# Side-chain substitutions in a minibinder against a ribonuclease J C-terminal domain

The starting design was a 77-residue minibinder that laid two helices across its target, a ribonuclease J C-terminal domain-containing protein from a marine sediment metagenome.

Target sequence: MYVDGLSVGDIGGVVLRNRRMLSKDGMVVAIVAVNRQTGKLVGRPDIVTRGFVDTREFKDMIEESRDLLARTLDHSGVRAAEWSFINNRVRDVLDKFYYEQTKLRPMILPFMVKV

Starting binder sequence: SEEDVKEILKDARKLAEAMIDKFMELFRRRRRRGEFDDFELEDFFEFFENFFERFQNFFNEDPGDIEELLELFLRLN

This is the structural model for those sequences.
Amino acid sequence: MYVDGLSVGDIGGVVLRNRRMLSKDGMVVAIVAVNRQTGKLVGRPDIVTRGFVDTREFKDMIEESRDLLARTLDHSGVRAAEWSFINNRVRDVLDKFYYEQTKLRPMILPFMVKV
Amino acid sequence: SEEDVKEILKDARKLAEAMIDKFMELFRRRRRRGEFDDFELEDFFEFFENFFERFQNFFNEDPGDIEELLELFLRLN
């Protein structure tokens, strides 16, 4: 007996459905530079998309997401320069923001650069 | 220097664009050929996510070796 896509026998179906939605909604790479010695954010995060939204039509949203990332990482990630903390934070912040703005869930790929 | 940082970030952007362009090409090609069942689709996305994270790590630890890794990735079918 299956329970709303969370049963052992139906776990693959739930996971696949979510991943099909992510692939249908495109991809977003968030490039985040941090200082190697301090772990502090350097400059503004950069956003690259493919198959998500037309960036010319959604320029203001993309710029707002860059500023949101900058504020979030400057306040929460200064001393935690570990890849997993920053990557998870970036994924969470952008996923929520883009879903609220577009109802799309693109695949979020953080790309941290140590400088 | 700030000029060095800007060049590093320009290189990172170029490499990231190449990687996601290649991923989208591989995904569309396999989908057109009907080569995805539910299990294979999940594995495909996990492979790319893992590869992308390794690429990030290589870029930061040994950028001289990243071109070899990228060449291997771009040859995938």

Helix 1 crossed the target's strand residues M27, V29, I31 and V48 and formed salt bridges with its D46 and R50. Helix 2 ran from the target's helical L16–S23 segment along its M107–K114 strand. All structures and binding effects described here were computed, and none was measured. Substitutions always refer to the binder.

## 1. D38→L and N60→R

D38 formed a salt bridge with target R20, while N60 hydrogen-bonded to target R36 and the backbone of M112 and K114. Under these substitutions, predicted affinity moved downward, and the starting design remained the running best. The binder shifted, L38 found no stable partner, and R60 only grazed target K114. Arginine was probably too long to reproduce asparagine's close backbone bonds, although either change could have contributed.

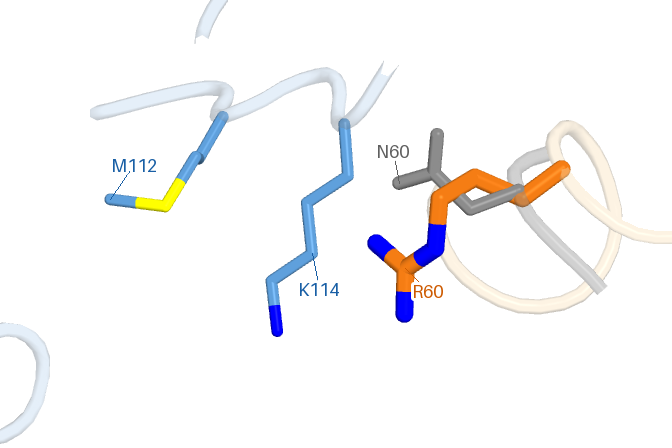
N60→R near target M112 and K114, with the old binder superimposed on the new pose (old side chain gray, new one orange, target residues blue). In every panel, a dashed line is a polar contact in that particular model; only those that persist from model to model count as bonds in the text.

## 2. I8→Q, F23→N, D38→L and N60→K

I8 and F23 rested on target V115 and M27, respectively, while D38 and N60 made the polar contacts just described. The predicted affinity class was severely compromised. In a displaced pose, Q8 and N23 largely left the target, L38 met its L22, and K60 lay against its W83 without the hydrogen bonds. Losing hydrophobic cover and backbone bonding together plausibly explained the large drop.

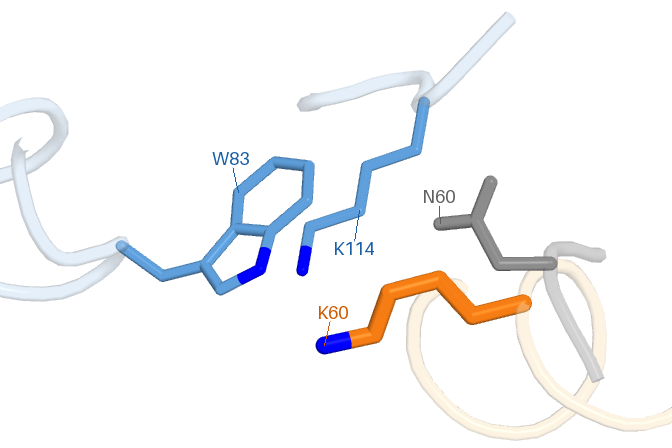
N60→K near target W83 and K114, with the old binder overlaid on the new pose.

## 3. R13→L and F27→Y

R13 touched target I31 and V48 and paired with D46, while F27 touched target S23. This variant was predicted to bind about as strongly as the running best and was not retained. L13 kept only target I31, and Y27 brushed target K24. The salt bridge to D46 therefore appeared dispensable, perhaps because water competes for such surface charges.

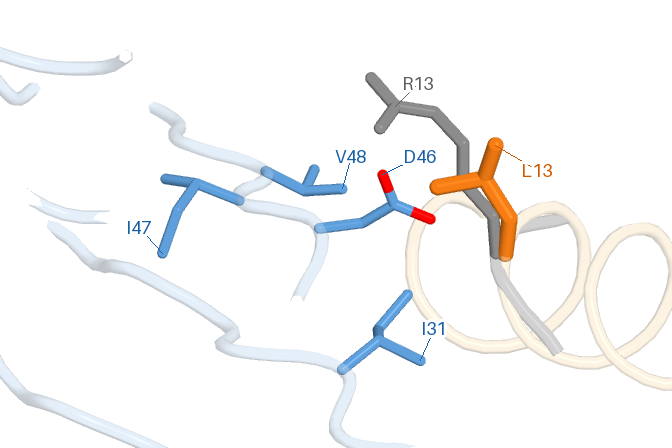
R13→L beside target I31, D46, I47 and V48.

## 4. F23→Y, F27→H, E42→L and F45→D

F23, F27 and E42 touched target M27, S23 and R19, respectively, and F45 spanned target R19, S23 and M107. With these substitutions, computed affinity fell sharply. The binder moved, and none of the new side chains made more than glancing contact. Placing aspartate beside the nonpolar target M107 and L109 was a likely cost, though not an isolated one.

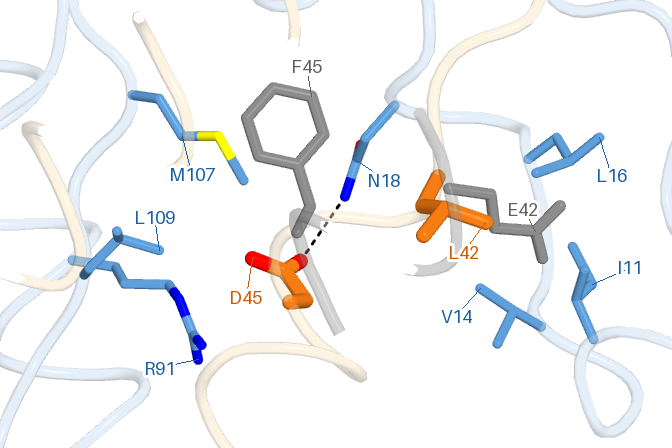
E42→L and F45→D, with target residues including L16, R91, M107 and L109.

## 5. D21→S, F45→Y, E49→K and F59→V

D21 paired with target R50, F45 and E49 both reached target M107, and F59 covered target F111 and V113. Predicted affinity was compromised. S21 offered target R50 only a hydrogen bond, Y45 kept M107, K49 came near the like-charged target R91, and V59 hardly reached F111. Weaker charge pairing and thinner hydrophobic cover could both have mattered.

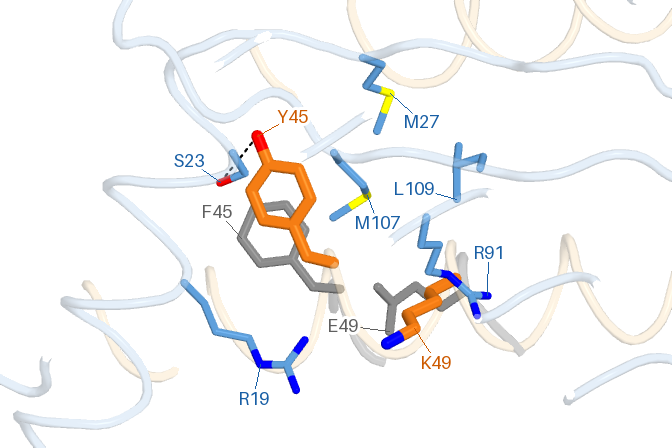
F45→Y and E49→K among target R19, S23, M27, R91, M107 and L109.

## 6. I20→L, D21→G, F23→Y and E49→P

I20 lay against target M27, V29 and R50, with D21 bridging to R50, F23 on M27 and E49 on M107. The variant was expected to bind far more weakly than the running best. L20 extended to target V48 and T49 and Y23 kept M27, but the salt bridge vanished, P49 disengaged and the pose changed. Glycine and proline both destabilize helices, which may have outweighed the added packing.

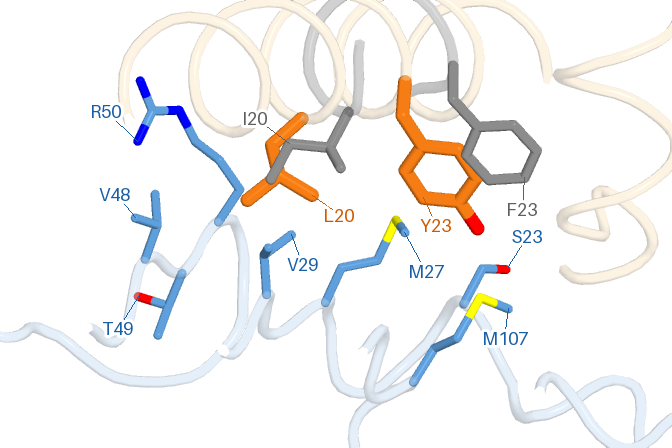
I20→L and F23→Y, with target residues including M27, V29, V48, T49 and R50.

## 7. L9→F, L41→M, F45→Y and E49→A

L9 contacted target A33 and V113, L41 met target R20, and F45 and E49 shared target M107. Under these changes, predicted affinity hardly moved, and the variant was set aside. F9 reached target I31, A33, R44 and D46, M41 turned to L22, Y45 kept M107, and A49 lost contact. The interface seemed to exchange contacts without net benefit.

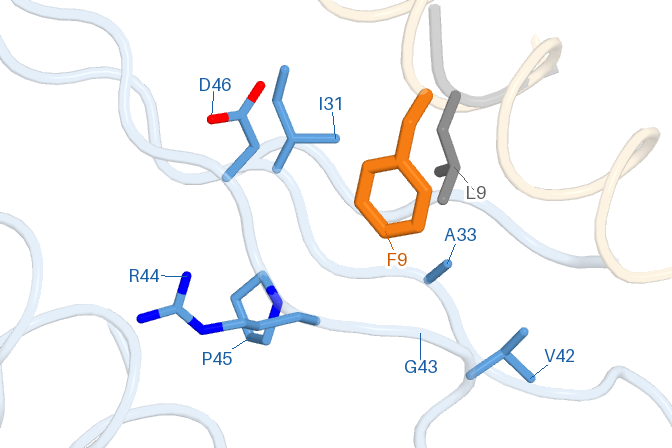
L9→F, with target residues including I31, A33, R44 and D46.

## 8. F45→Y and E46→M

F45 lay across target R19, S23 and M107, whereas E46 only skirted R19. The predicted affinity class was essentially unaltered, so neither substitution was kept. Y45 touched target L22 and M107 and hydrogen-bonded to the backbone of target M21, while M46 had no lasting partner. The new bond may have been offset by contacts lost at binder F27 and D38.

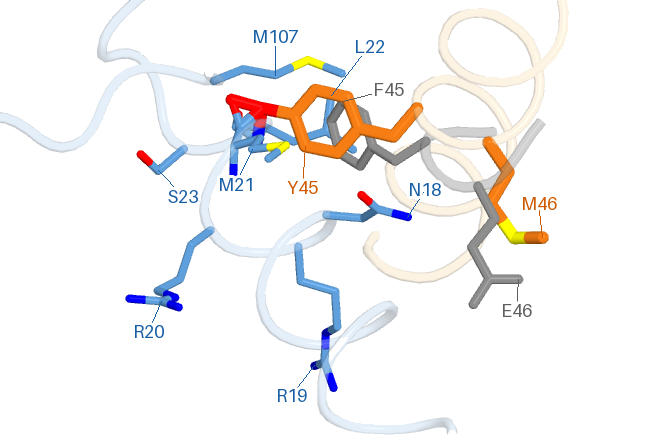
F45→Y and E46→M beside target N18 through S23 and M107.

## 9. F45→H, F52→N, F55→L and E61→T

F45 reached target M107, F52 covered target V29, L109 and F111, F55 grazed F111, and E61 paired with target K114. This variant was modelled as binding much more weakly than the running best. The binder shifted and H45 and T61 disengaged, although L55 settled on target F111. N52 met target W83 and bonded to the P110 backbone, probably a poor exchange for covering the hydrophobic patch.

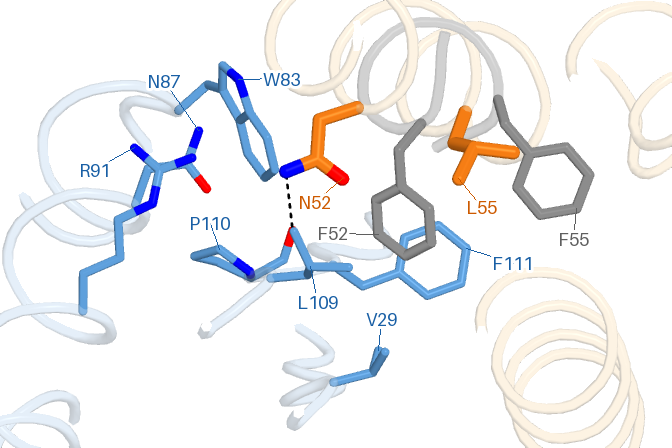
F52→N and F55→L, with target residues including V29, W83, L109, P110 and F111.

## 10. A12→Q, R13→K, F27→I and L41→I

A12 touched target F111, R13 paired with target D46, and F27 and L41 met target S23 and R20, respectively. Here the predicted affinity declined. Q12 lay on target F111 and V113, K13 preserved the salt bridge, and both isoleucines largely withdrew. A polar amide against nonpolar residues may have been costly, but the contacts did not single out a cause.

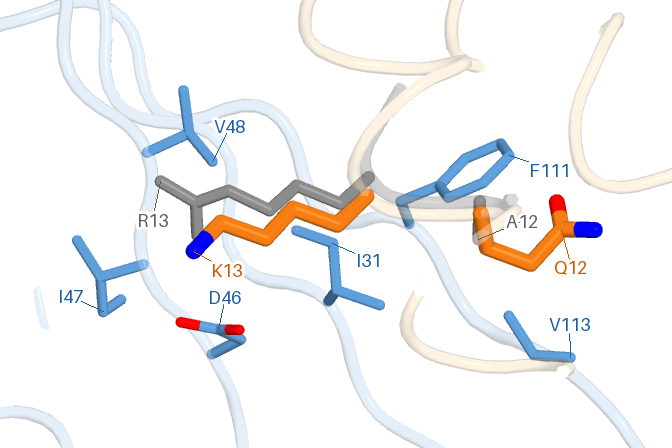
R13→K and A12→Q near target I31, D46, I47, V48, F111 and V113.

## 11. D38→E, L41→M, E42→M and F52→M

D38 touched target L16 and R20, L41 and E42 met target R20 and R19, and F52 covered the patch around target F111. Predicted affinity was effectively unaltered, and the starting design stayed in place. E38 and M42 contacted target L16, M41 kept R20, and M52 kept L109 and F111. Position 52 thus seemed to need nonpolar bulk more than an aromatic ring.

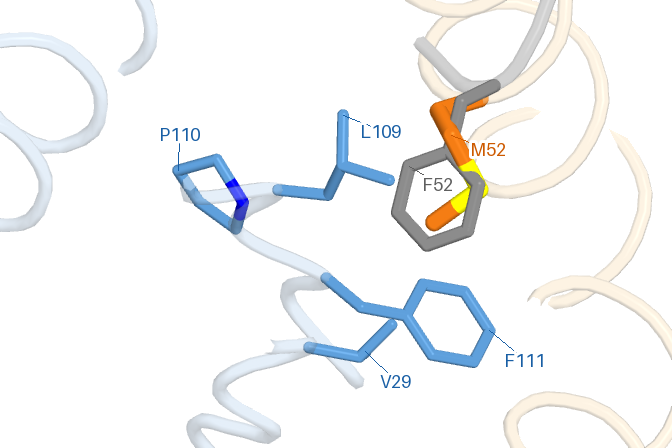
F52→M beside target V29, L109, P110 and F111.

## 12. A16→V and F45→L

A16 fell just short of target V29 and I31, while F45 contacted target R19, S23 and M107. The variant was predicted to bind more strongly and became the running best, carrying both substitutions forward. V16 reached target V29, I31, V48 and F111, and L45 lay against L22 and M107. Valine probably filled a hydrophobic gap left by alanine, although its effect was not separated from that of leucine.

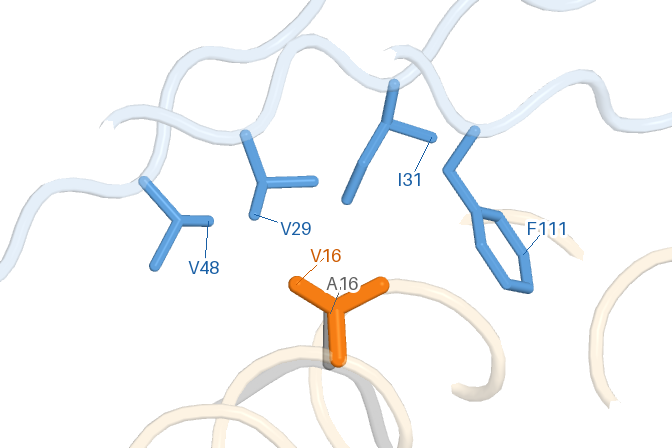
A16→V among target V29, I31, V48 and F111.

## 13. L41→D, E53→T, Q56→K and F59→E

L41 and E53 lightly touched target L22 and W83, respectively. Q56 lay against target W83, F111 and M112 and bonded to the M112 backbone, while F59 covered target F111 and V113. Under these substitutions, computed affinity dropped steeply. D41 met target R20, but T53, K56 and E59 made little or no contact, and the shifted binder lost hydrogen bonds at N60. Charged groups apparently replaced neither the amide nor the ring along this strand.

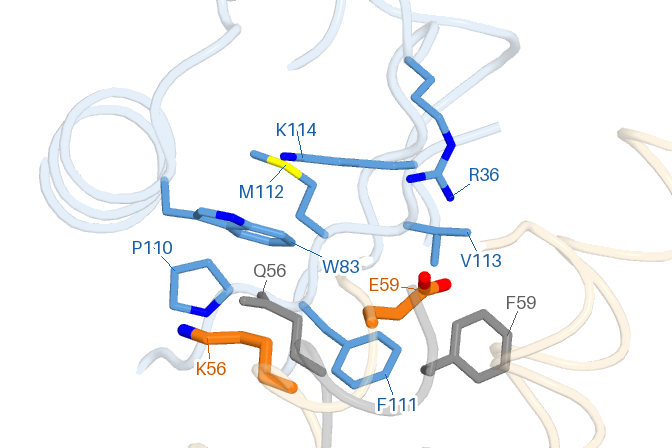
Q56→K and F59→E near target R36, W83 and P110 through K114.

## 14. V5→R, D38→P, F48→V and F52→M

V5 touched target V115, D38 met target V15 and L16, F48 covered target M27 and L109, and F52 covered V29, L109 and F111. The predicted affinity class improved, and this variant became the running best. R5 kept target V115, P38 kept L16, V48 lay on M107 and L109, and M52 retained the ring's partners. Binder E42 gained a salt bridge to target R19. Smaller side chains may have let helix 2 seat better, and proline is usually tolerated near a helix start, but no substitution could be credited alone.

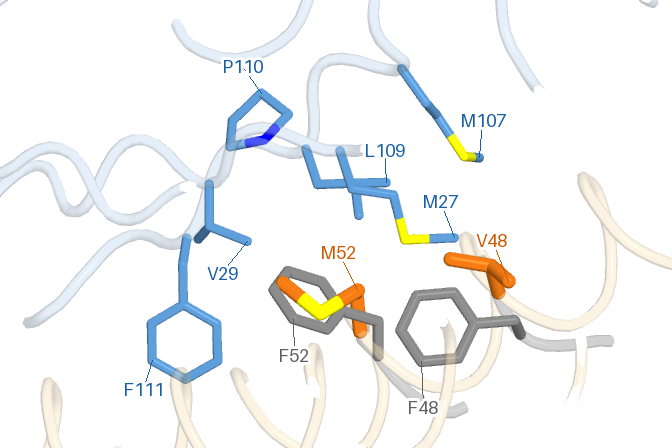
F52→M and F48→V against target M27, V29, M107, L109, P110 and F111.

## 15. M24→R and N60→W

M24 contacted target M27 and R50, and N60 hydrogen-bonded to target R36, M112 and K114. This variant was predicted to bind far more weakly than the running best. R24 kept the same neighbors but placed positive charge beside target R50. W60 spread over target V34, W83, M112 and K114 without hydrogen bonds, and binder E61 lost its salt bridge. As with arginine and lysine at position 60, bulk apparently could not replace asparagine's bonding.

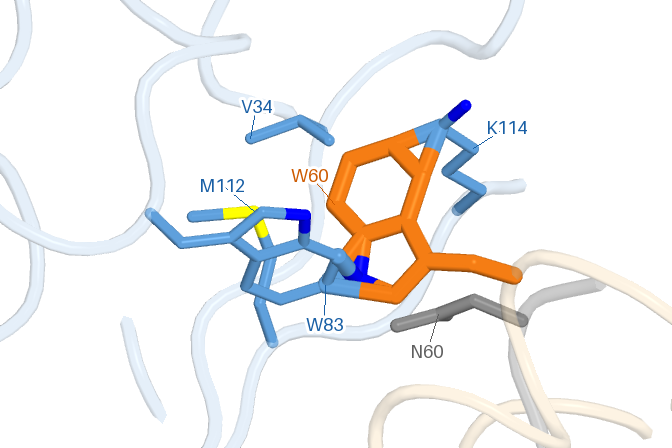
N60→W near target V34, W83, M112 and K114, with the old binder superimposed on the new pose.

## 16. D21→Y and P38→S

D21 paired with target R50, and P38 rested on target L16. With this pair, predicted affinity moved downward. Y21 lay against target R50 without complementing its charge, S38 disengaged, and binder I20 lost target M27 and V29. Every replacement of D21 had accompanied a predicted decline, suggesting that its charge mattered, though none was tested alone.

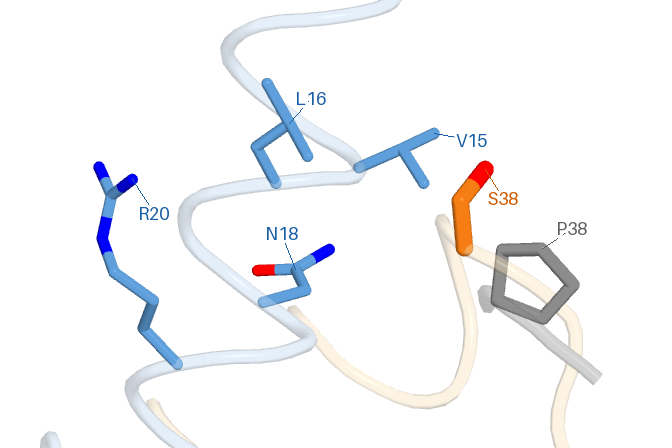
P38→S near target V15, L16, N18 and R20.

## 17. F27→Y and R31→L

F27 touched target S23, and R31 grazed target K24. The predicted affinity class was about the same, and the running best was retained. Y27 added a hydrogen bond to target S23, while L31 made no steady contact. A bond at this peripheral site may have gained little over bonding to water.

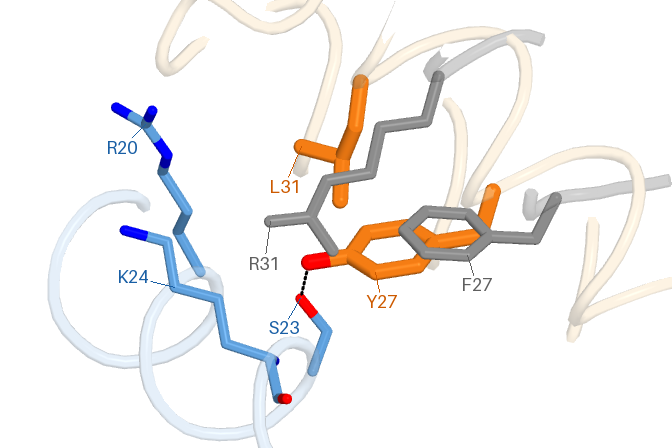
F27→Y and R31→L beside target R20, S23 and K24.

## The final design and what the target favors

The best design was variant 14, which combined V5→R, A16→V, D38→P, F45→L, F48→V and F52→M. It was predicted to bind far better than the starting design, with a confidently modelled interface.

Final binder sequence: SEEDRKEILKDARKLVEAMIDKFMELFRRRRRRGEFDPFELEDFLEFVENFMERFQNFFNEDPGDIEELLELFLRLN

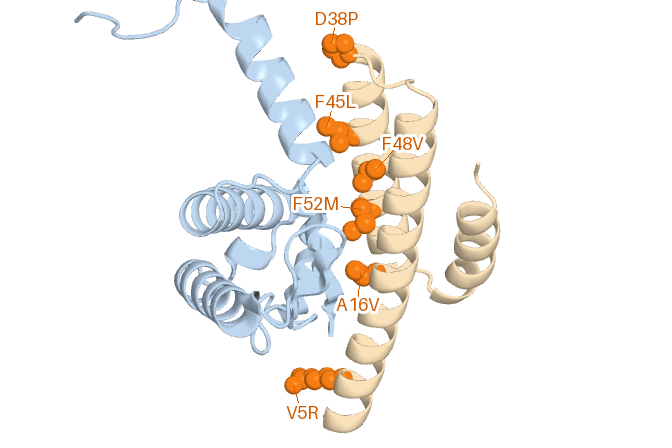
The final complex, with the target pale blue, the binder pale orange and side chains that differ from the start shown as orange spheres.

The predictions favored nonpolar side chains fitted to the target's hydrophobic strands: valine at binder position 16 against target V29, I31, V48 and F111, and leucine, valine and methionine at 45, 48 and 52 over target M107, L109 and F111. They also favored keeping binder I20 and F23 on target M27 and F59 on target V113. Among polar contacts, they supported the amides of binder Q56 and N60 against the backbone of target M112 and K114, and binder D21 opposite target R50. Salt bridges from positions 13 and 38 appeared expendable.

Because substitutions were always made in groups, these preferences remained inferences. The predictions argued against charged or small polar residues over the hydrophobic surface, long or bulky replacements for N60, and glycine or proline in mid-helix.